Researcher: The target is a DUF2267 domain-containing protein from Hyphomicrobiales, possibly just one domain of it: MAQLRMFAEEAPPPPAATVDPERVRRKLAAFLAEVRESGAQGLSLERRRLIETVVPQMTRWLPKDEAERTRKAFSEALAA

The starting nanobody, numbered sequentially along its chain, is: EVQLVESGGGLVQAGGSLRLSCVASGITISDNIMAWYRQPPGNERDWVATILGGKTDYADSVKGRFTVSRDNAKNTLYLQMNSLEPEDTATYYCWDFDTEIWGQGTLVTVSS

How does it sit?

Modeller: All structures and outcomes here are computed, and none has been checked by experiment. The binder lies against a mostly helical surface. Its framework residues Tyr37 and Trp102, with CDR3 Trp95, cover target Leu50, Thr53 and Val54. CDR2 meets target Gln57, Arg60 and Trp61, while CDR3 acids pair with target Arg23, Lys27 and Arg47.

Researcher: The first round mutates the binder's threonine 50 to glutamine and phenylalanine 97 to leucine. What happens?

Modeller: The modelled interface improves, and both mutations are kept. In CDR2, Thr50 hydrogen-bonds to target Gln57; the longer Gln50 reaches that residue's backbone and also bonds to target Trp61. In CDR3, Leu97 retains target Lys27 and Met58 but loses Val24. Glutamine's reach may explain the gain, though neither mutation is tested alone.

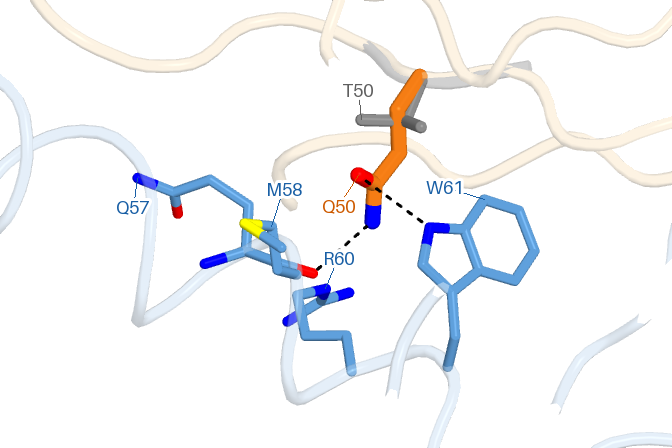
Threonine 50 to glutamine, old side chain gray and new orange, with target Gln57, Met58, Arg60 and Trp61 in blue. The close-ups each come from a single predicted structure, whose polar contacts are dashed; the text follows the consensus of the predictions, so the two can differ.

Researcher: What about isoleucine 33 to leucine with glutamine 50 to tyrosine?

Modeller: Predicted affinity is far lower than for the best design so far, so both are dropped. CDR1 residue 33 switches from target Val24 to Trp61. Tyr50 trades glutamine's hydrogen bonds for one to the backbone of target Met58, and the pose shifts, perhaps to accommodate the ring.

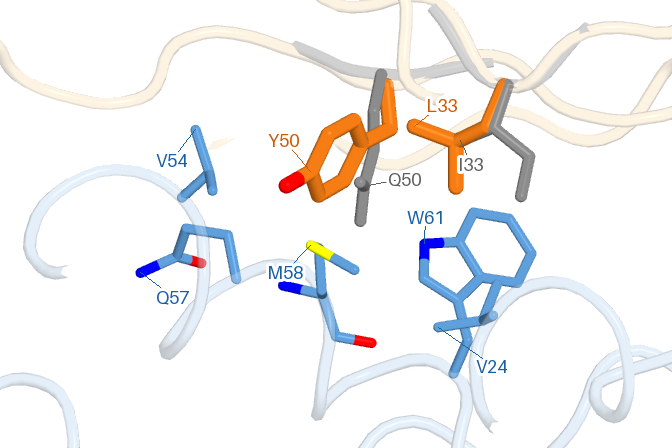
Glutamine 50 to tyrosine and isoleucine 33 to leucine, with target Val24, Gln57, Met58 and Trp61.

Researcher: And aspartate 31 to phenylalanine with aspartate 57 to arginine?

Modeller: The calculation strongly disfavors them. Beforehand, binder Asp31 makes a backbone hydrogen bond with target Arg23, and binder Asp57 a salt bridge with target Arg60. The variant cannot be placed reliably, so repulsion between arginines is only a plausible cause.

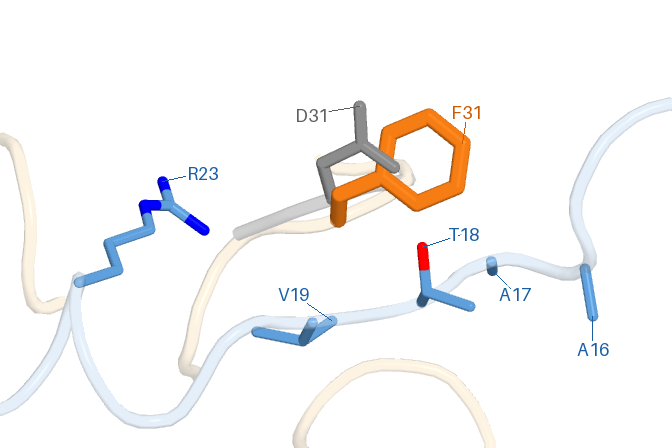
Aspartate 31 to phenylalanine, with target Thr18, Val19 and Arg23.

Researcher: Aspartate 31 to glutamate and glutamate 100 to lysine?

Modeller: This variant is predicted to bind far more weakly and is discarded. In CDR3, Glu100 forms salt bridges with target Lys27 and Arg47, which would probably repel a lysine. No dependable pose emerges to show the new contacts.

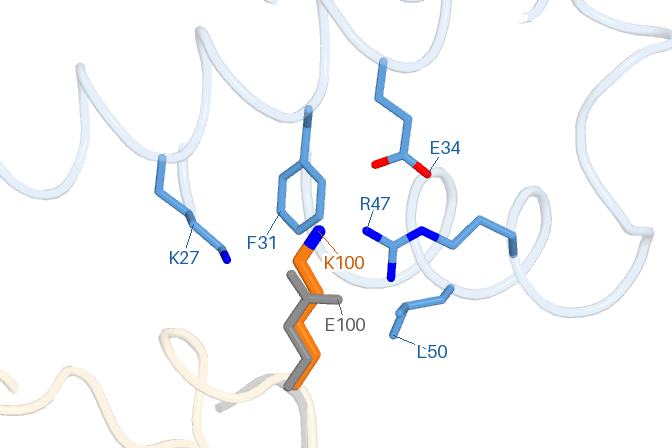
Glutamate 100 to lysine, overlaid on the earlier pose, with target Lys27, Phe31 and Arg47.

Researcher: How do isoleucine 33 to methionine and leucine 52 to tryptophan fare?

Modeller: The modelled interface deteriorates. Binder Met33 exchanges target Val24 for Met58 and Trp61. In CDR2, Trp52 adds target Asp20, Arg23 and Val24 to leucine's contacts, but binder Gln50 loses its hydrogen bond to target Trp61. The added bulk may cost more nearby than it gains.

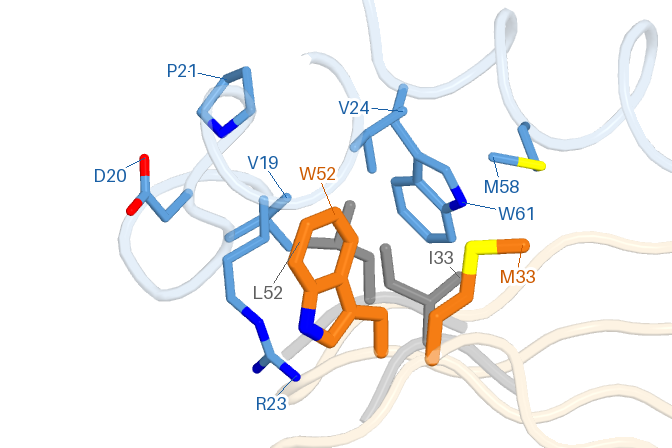
Leucine 52 to tryptophan and isoleucine 33 to methionine, with target Val19, Arg23, Val24, Met58 and Trp61.

Researcher: Next come asparagine 32 to histidine, methionine 34 to isoleucine and glycine 53 to glutamine.

Modeller: Predicted affinity is higher, and all three carry forward. In CDR1, residue 32 still only grazes target Arg23, and residue 34 makes no lasting contact. Unlike glycine, CDR2 Gln53 rests against target Val19 and Asp20, hydrogen-bonding to the latter's backbone. That foothold may help, though its effect is not isolated.

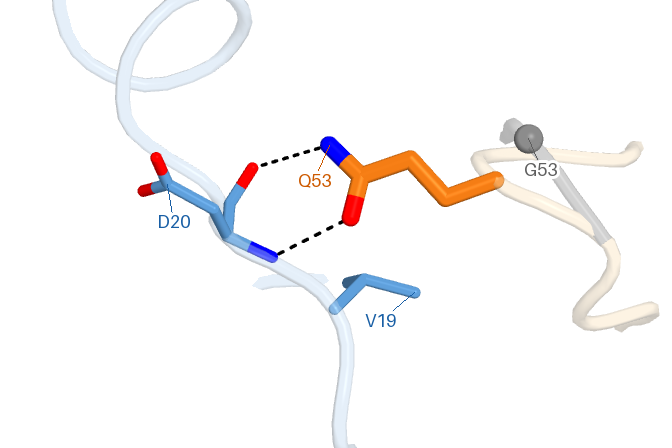
Glycine 53 to glutamine, with target Val19 and Asp20.

Researcher: What follows from glycine 54 to aspartate and threonine 56 to proline?

Modeller: The calculation favors the pair, making this the best design so far. Neither new CDR2 residue steadily touches the target, whereas Thr56 brushes target Trp61. Elsewhere, binder Ile33, Ala35 and Leu52 gain contacts, while Gln50, Gln53 and Lys55 lose some. Proline might stiffen the loop, but the contacts offer no clear explanation.

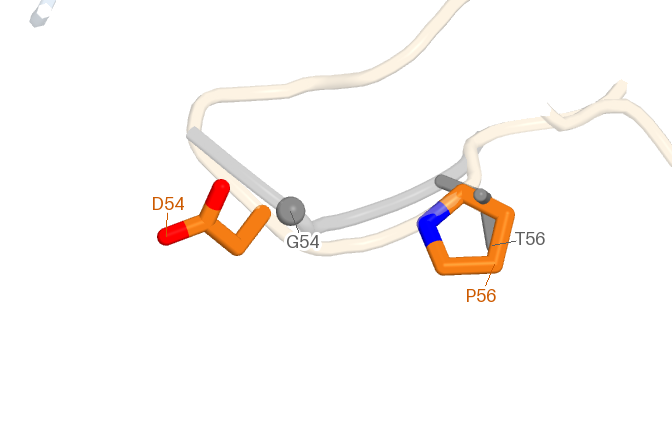
Threonine 56 to proline and glycine 54 to aspartate, with no target residue near enough to draw.

Researcher: Aspartate 31 to serine and glutamine 53 to asparagine?

Modeller: Binding is predicted to be weaker, so neither stays. Binder Ser31 keeps the backbone hydrogen bond with target Arg23, while the shorter Asn53 moves from target Pro21 to Val19, bonding to its backbone. Removing a negative charge near the arginine might matter, but the contacts leave the cause open.

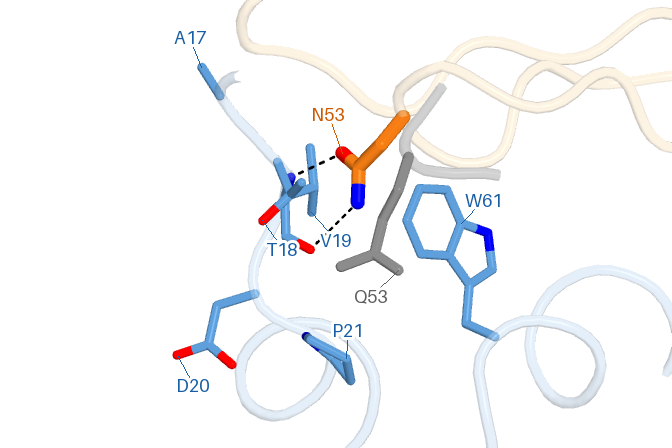
Glutamine 53 to asparagine, with target Val19, Pro21 and Trp61.

Researcher: What about histidine 32 to asparagine with leucine 52 to valine?

Modeller: Predicted affinity is about the same, and the best design so far stands. Binder Asn32 gains a hydrogen bond to target Arg23. The smaller Val52 keeps target Trp61 but loses Arg60, which gains a backbone hydrogen bond with binder Tyr58. These changes may cancel.

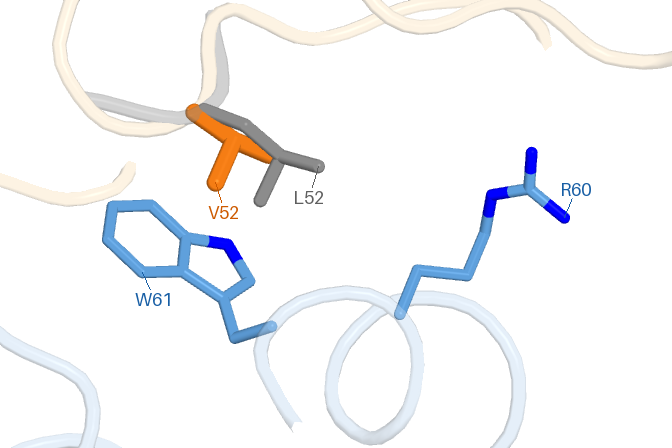
Leucine 52 to valine, with target Arg60 and Trp61.

Researcher: And alanine 35 to threonine with glutamine 50 to phenylalanine?

Modeller: The modelled interface deteriorates sharply. Binder Phe50 lies against target Gln57 and Trp61, but its ring cannot supply glutamine's hydrogen bonds. Target Gln57 also loses binder Tyr37 and scarcely meets Thr35, where alanine sits against it. This polar spot seems poorly served by packing alone.

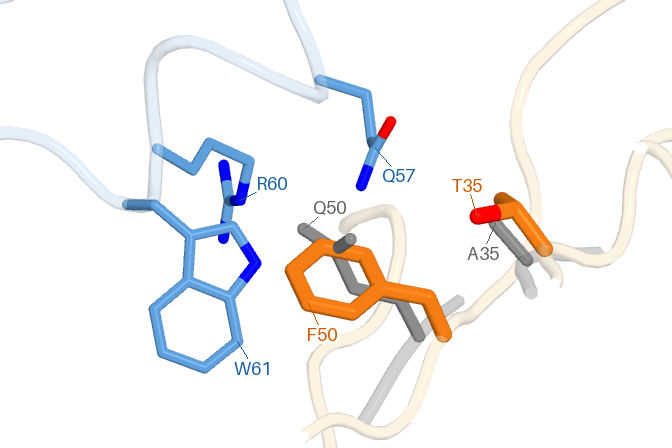
Glutamine 50 to phenylalanine and alanine 35 to threonine, with target Gln57, Arg60 and Trp61.

Researcher: The next round changes isoleucine 33 to valine and leucine 52 to isoleucine.

Modeller: This design is predicted to bind more tightly, and both are adopted. Each position keeps its partners: target Val19 and Trp61 for Val33, target Arg60 and Trp61 for Ile52. Elsewhere, binder Asp31 gains a salt bridge to target Arg23, Tyr58 a backbone hydrogen bond with target Arg60, and Leu97 contact with target Val24. Subtle reshaping may let the neighbors settle closer.

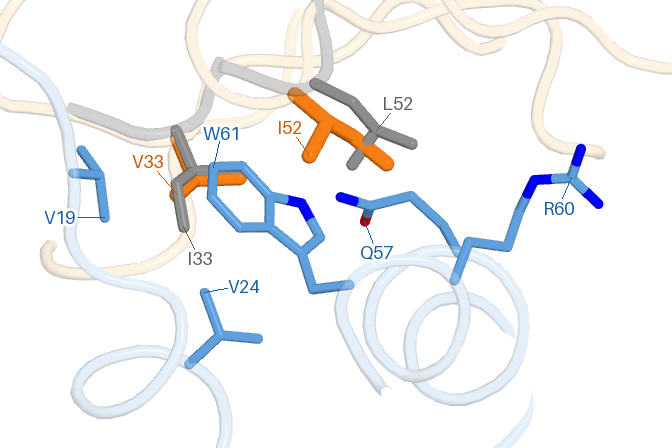
Isoleucine 33 to valine and leucine 52 to isoleucine, with target Val19, Arg60 and Trp61.

Researcher: Alanine 35 to tryptophan and glutamate 100 to tyrosine?

Modeller: They are heavily disfavored by the calculation, which finds no trustworthy pose. Tryptophan probably crowds target Gln57 where alanine fits, and tyrosine lacks the charge for glutamate's salt bridges to target Lys27 and Arg47. Either could be responsible.

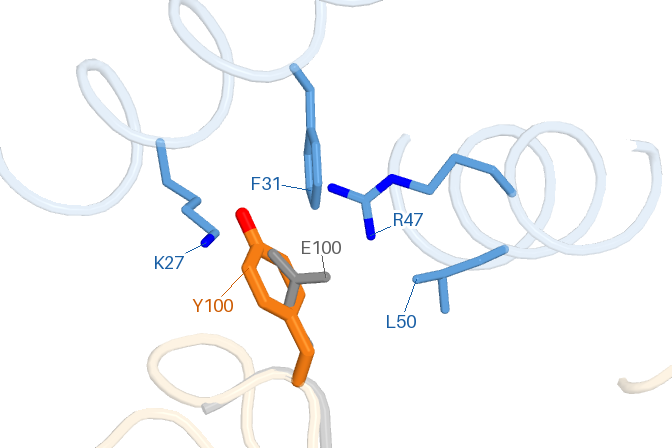
Glutamate 100 to tyrosine, overlaid on the earlier pose, with target Lys27, Phe31 and Arg47.

Researcher: How about valine 33 to isoleucine with leucine 97 to proline?

Modeller: Predicted affinity is lower, so valine and leucine remain. Binder Ile33 adds target Val24 and Met58, but Pro97 loses target Val24 and Lys27, keeping only Met58. Binder Tyr58 also loses its backbone bond. Proline may be too compact to span this patch, or may constrain CDR3 awkwardly.

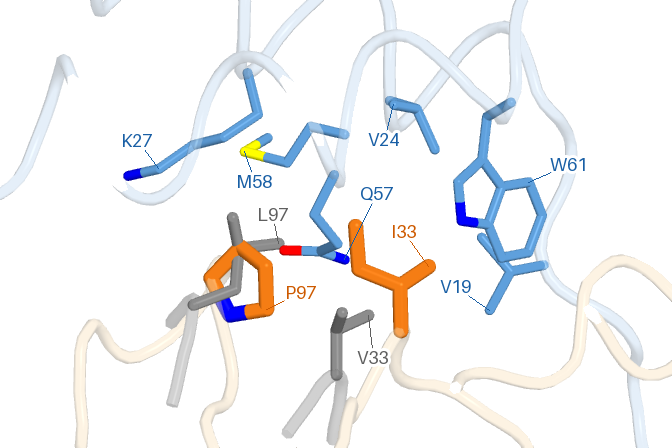
Valine 33 to isoleucine and leucine 97 to proline, with target Val24, Lys27, Met58 and Trp61.

Researcher: Glutamine 50 to histidine and isoleucine 51 to tryptophan?

Modeller: Much weaker binding is predicted. Binder His50 still hydrogen-bonds to target Gln57 and Trp61 but misses the Gln57 backbone. Binder Trp51 loses isoleucine's faint touch on target Trp61, and binder Asp31, Ala35 and Ile52 shed contacts. Histidine's geometry may fit less well, or tryptophan may distort CDR2.

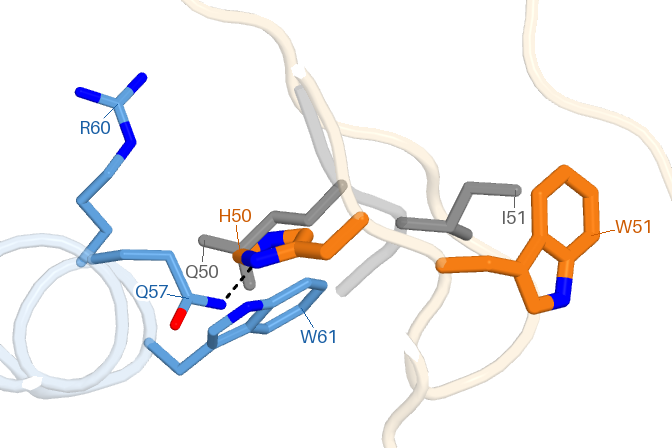
Glutamine 50 to histidine and isoleucine 51 to tryptophan, with target Gln57, Arg60 and Trp61.

Researcher: What do serine 30 to asparagine and glutamine 50 to arginine do?

Modeller: The modelled interface deteriorates greatly. CDR1 residue 30 stays at the fringe. Binder Arg50 retains only the bond to the backbone of target Gln57, and binder Asp31 loses its salt bridge. A long, positive side chain probably fits poorly so near target Arg60.

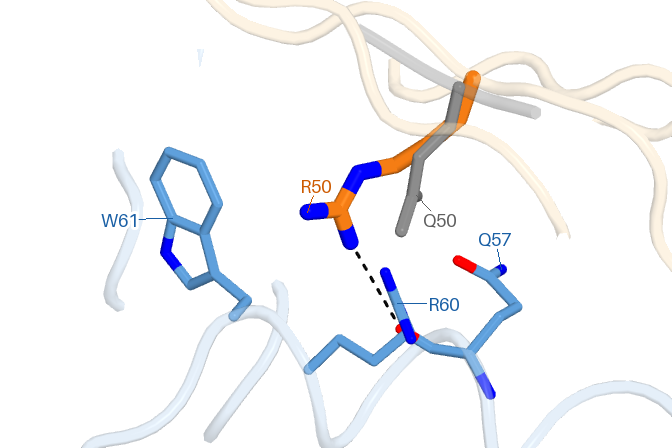
Glutamine 50 to arginine, with target Gln57, Arg60 and Trp61.

Researcher: And isoleucine 52 to glutamine with leucine 97 to phenylalanine?

Modeller: Predicted affinity falls steeply. Binder Gln52 leaves target Arg60 and Trp61, merely skimming Thr18 and Val19. Binder Phe97 adds target Arg23, but that arginine's salt bridge with binder Asp31 disappears. Lost hydrophobic cover on the target's tryptophan could contribute, as could the bulkier ring in CDR3.

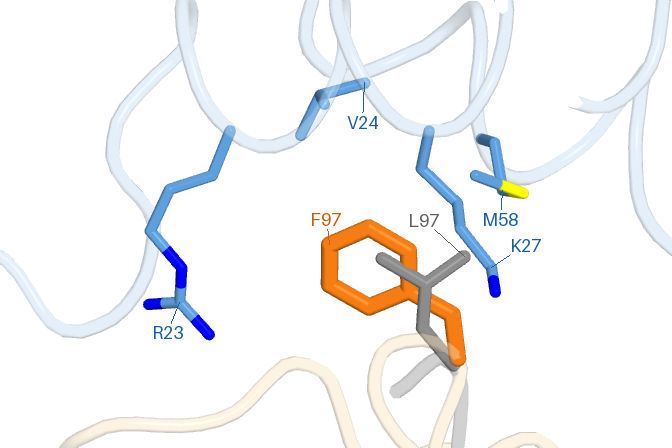
Leucine 97 to phenylalanine, with target Arg23, Val24, Lys27 and Met58.

Researcher: Aspartate 31 to asparagine and glutamine 53 to glutamate?

Modeller: The calculation shows essentially no preference, and neither is adopted. Binder Asn31 keeps the backbone bond with target Arg23 without the salt bridge, while Glu53 keeps target Pro21 but loses Thr18. That salt bridge appears dispensable, at least in this pairing.

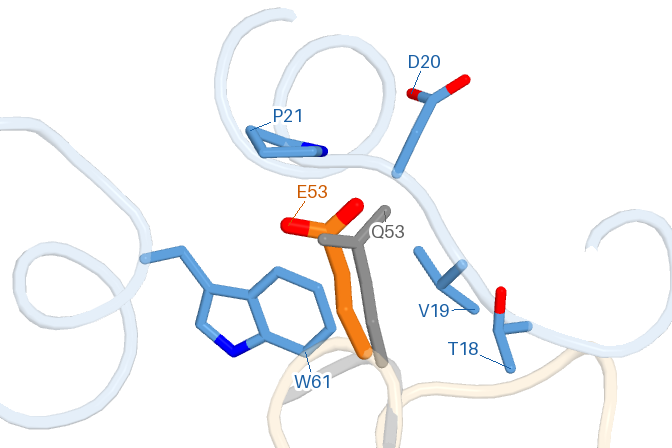
Glutamine 53 to glutamate, with target Thr18, Asp20 and Pro21.

Researcher: What about valine 33 to isoleucine with leucine 97 to glutamate?

Modeller: The pair is predicted to bind much more weakly. Binder Ile33 keeps valine's partners, while Glu97 loses target Val24 and forms no salt bridge with Lys27. Binder Gln50 also loses its bond to the backbone of target Gln57. Placing a charge against this largely nonpolar patch is probably costly.

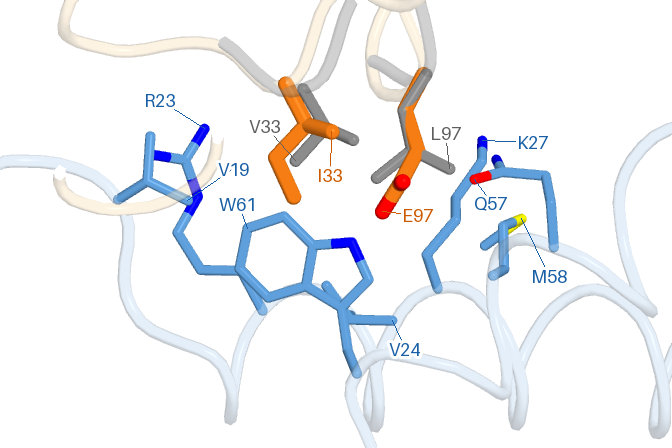
Leucine 97 to glutamate and valine 33 to isoleucine, with target Val19, Val24, Lys27, Met58 and Trp61.

Researcher: And aspartate 57 to glutamine with aspartate 98 to tryptophan?

Modeller: They are disfavored by the calculation. The binder gives up salt bridges from position 57 to target Arg60 and from position 98 to target Arg23. Its Trp98 spreads over target Val19, Arg23, Val24 and Lys27, and the pose shifts. The added packing apparently fails to repay the lost charge pairs.

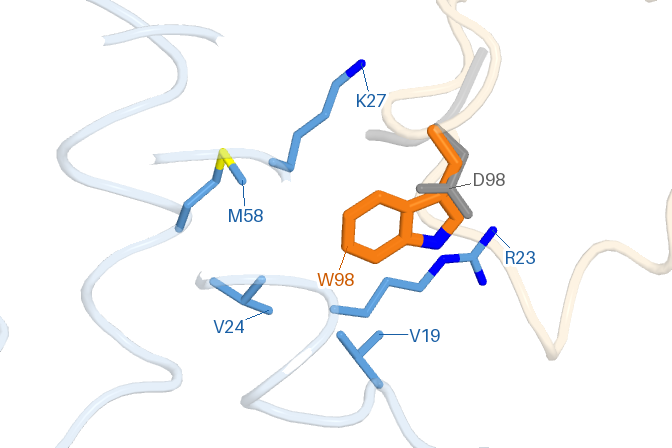
Aspartate 98 to tryptophan, with target Val19, Arg23, Val24 and Lys27.

Researcher: Which design is best overall?

Modeller: The one from round eleven, with a confidently modelled interface and far higher predicted affinity than the start. It carries His32, Val33, Ile34, Gln50, Ile52, Gln53, Asp54, Pro56 and Leu97: EVQLVESGGGLVQAGGSLRLSCVASGITISDHVIAWYRQPPGNERDWVAQIIQDKPDYADSVKGRFTVSRDNAKNTLYLQMNSLEPEDTATYYCWDLDTEIWGQGTLVTVSS

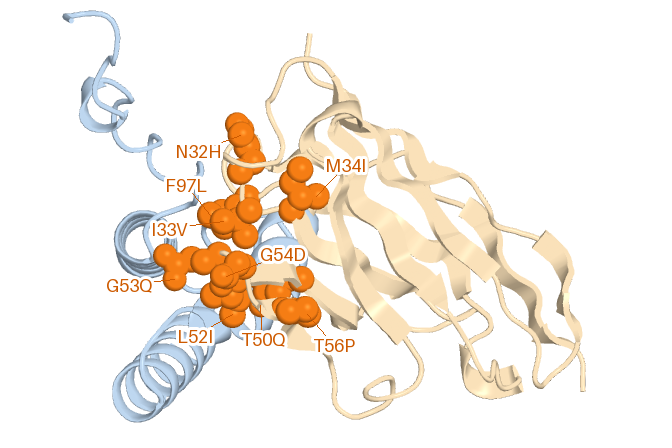
The final complex, target pale blue and binder pale orange, with side chains that differ from the start as orange spheres.

Researcher: What does this target want from a binder?

Modeller: The predictions favor glutamine at binder position 50, hydrogen-bonding to target Gln57 and Trp61, with a small Ala35 nearby. They favor moderate, branched hydrophobic side chains: Val33 and Ile52 around target Trp61, and Leu97 against target Val24, Lys27 and Met58. Acids at binder positions 57, 98 and 100 complement target Arg60, Arg23, Lys27 and Arg47. The binder's Tyr37, Trp47, Trp95 and Trp102 supply aromatic packing, though no round varies them.

Because mutations always come in groups, these individual preferences are inferences. The calculations argue against rings or arginine at binder position 50, enlarging 35, tryptophan or glutamine at 52, proline or glutamate at 97, and giving up the acids at 57, 98 and 100, even in exchange for more packing.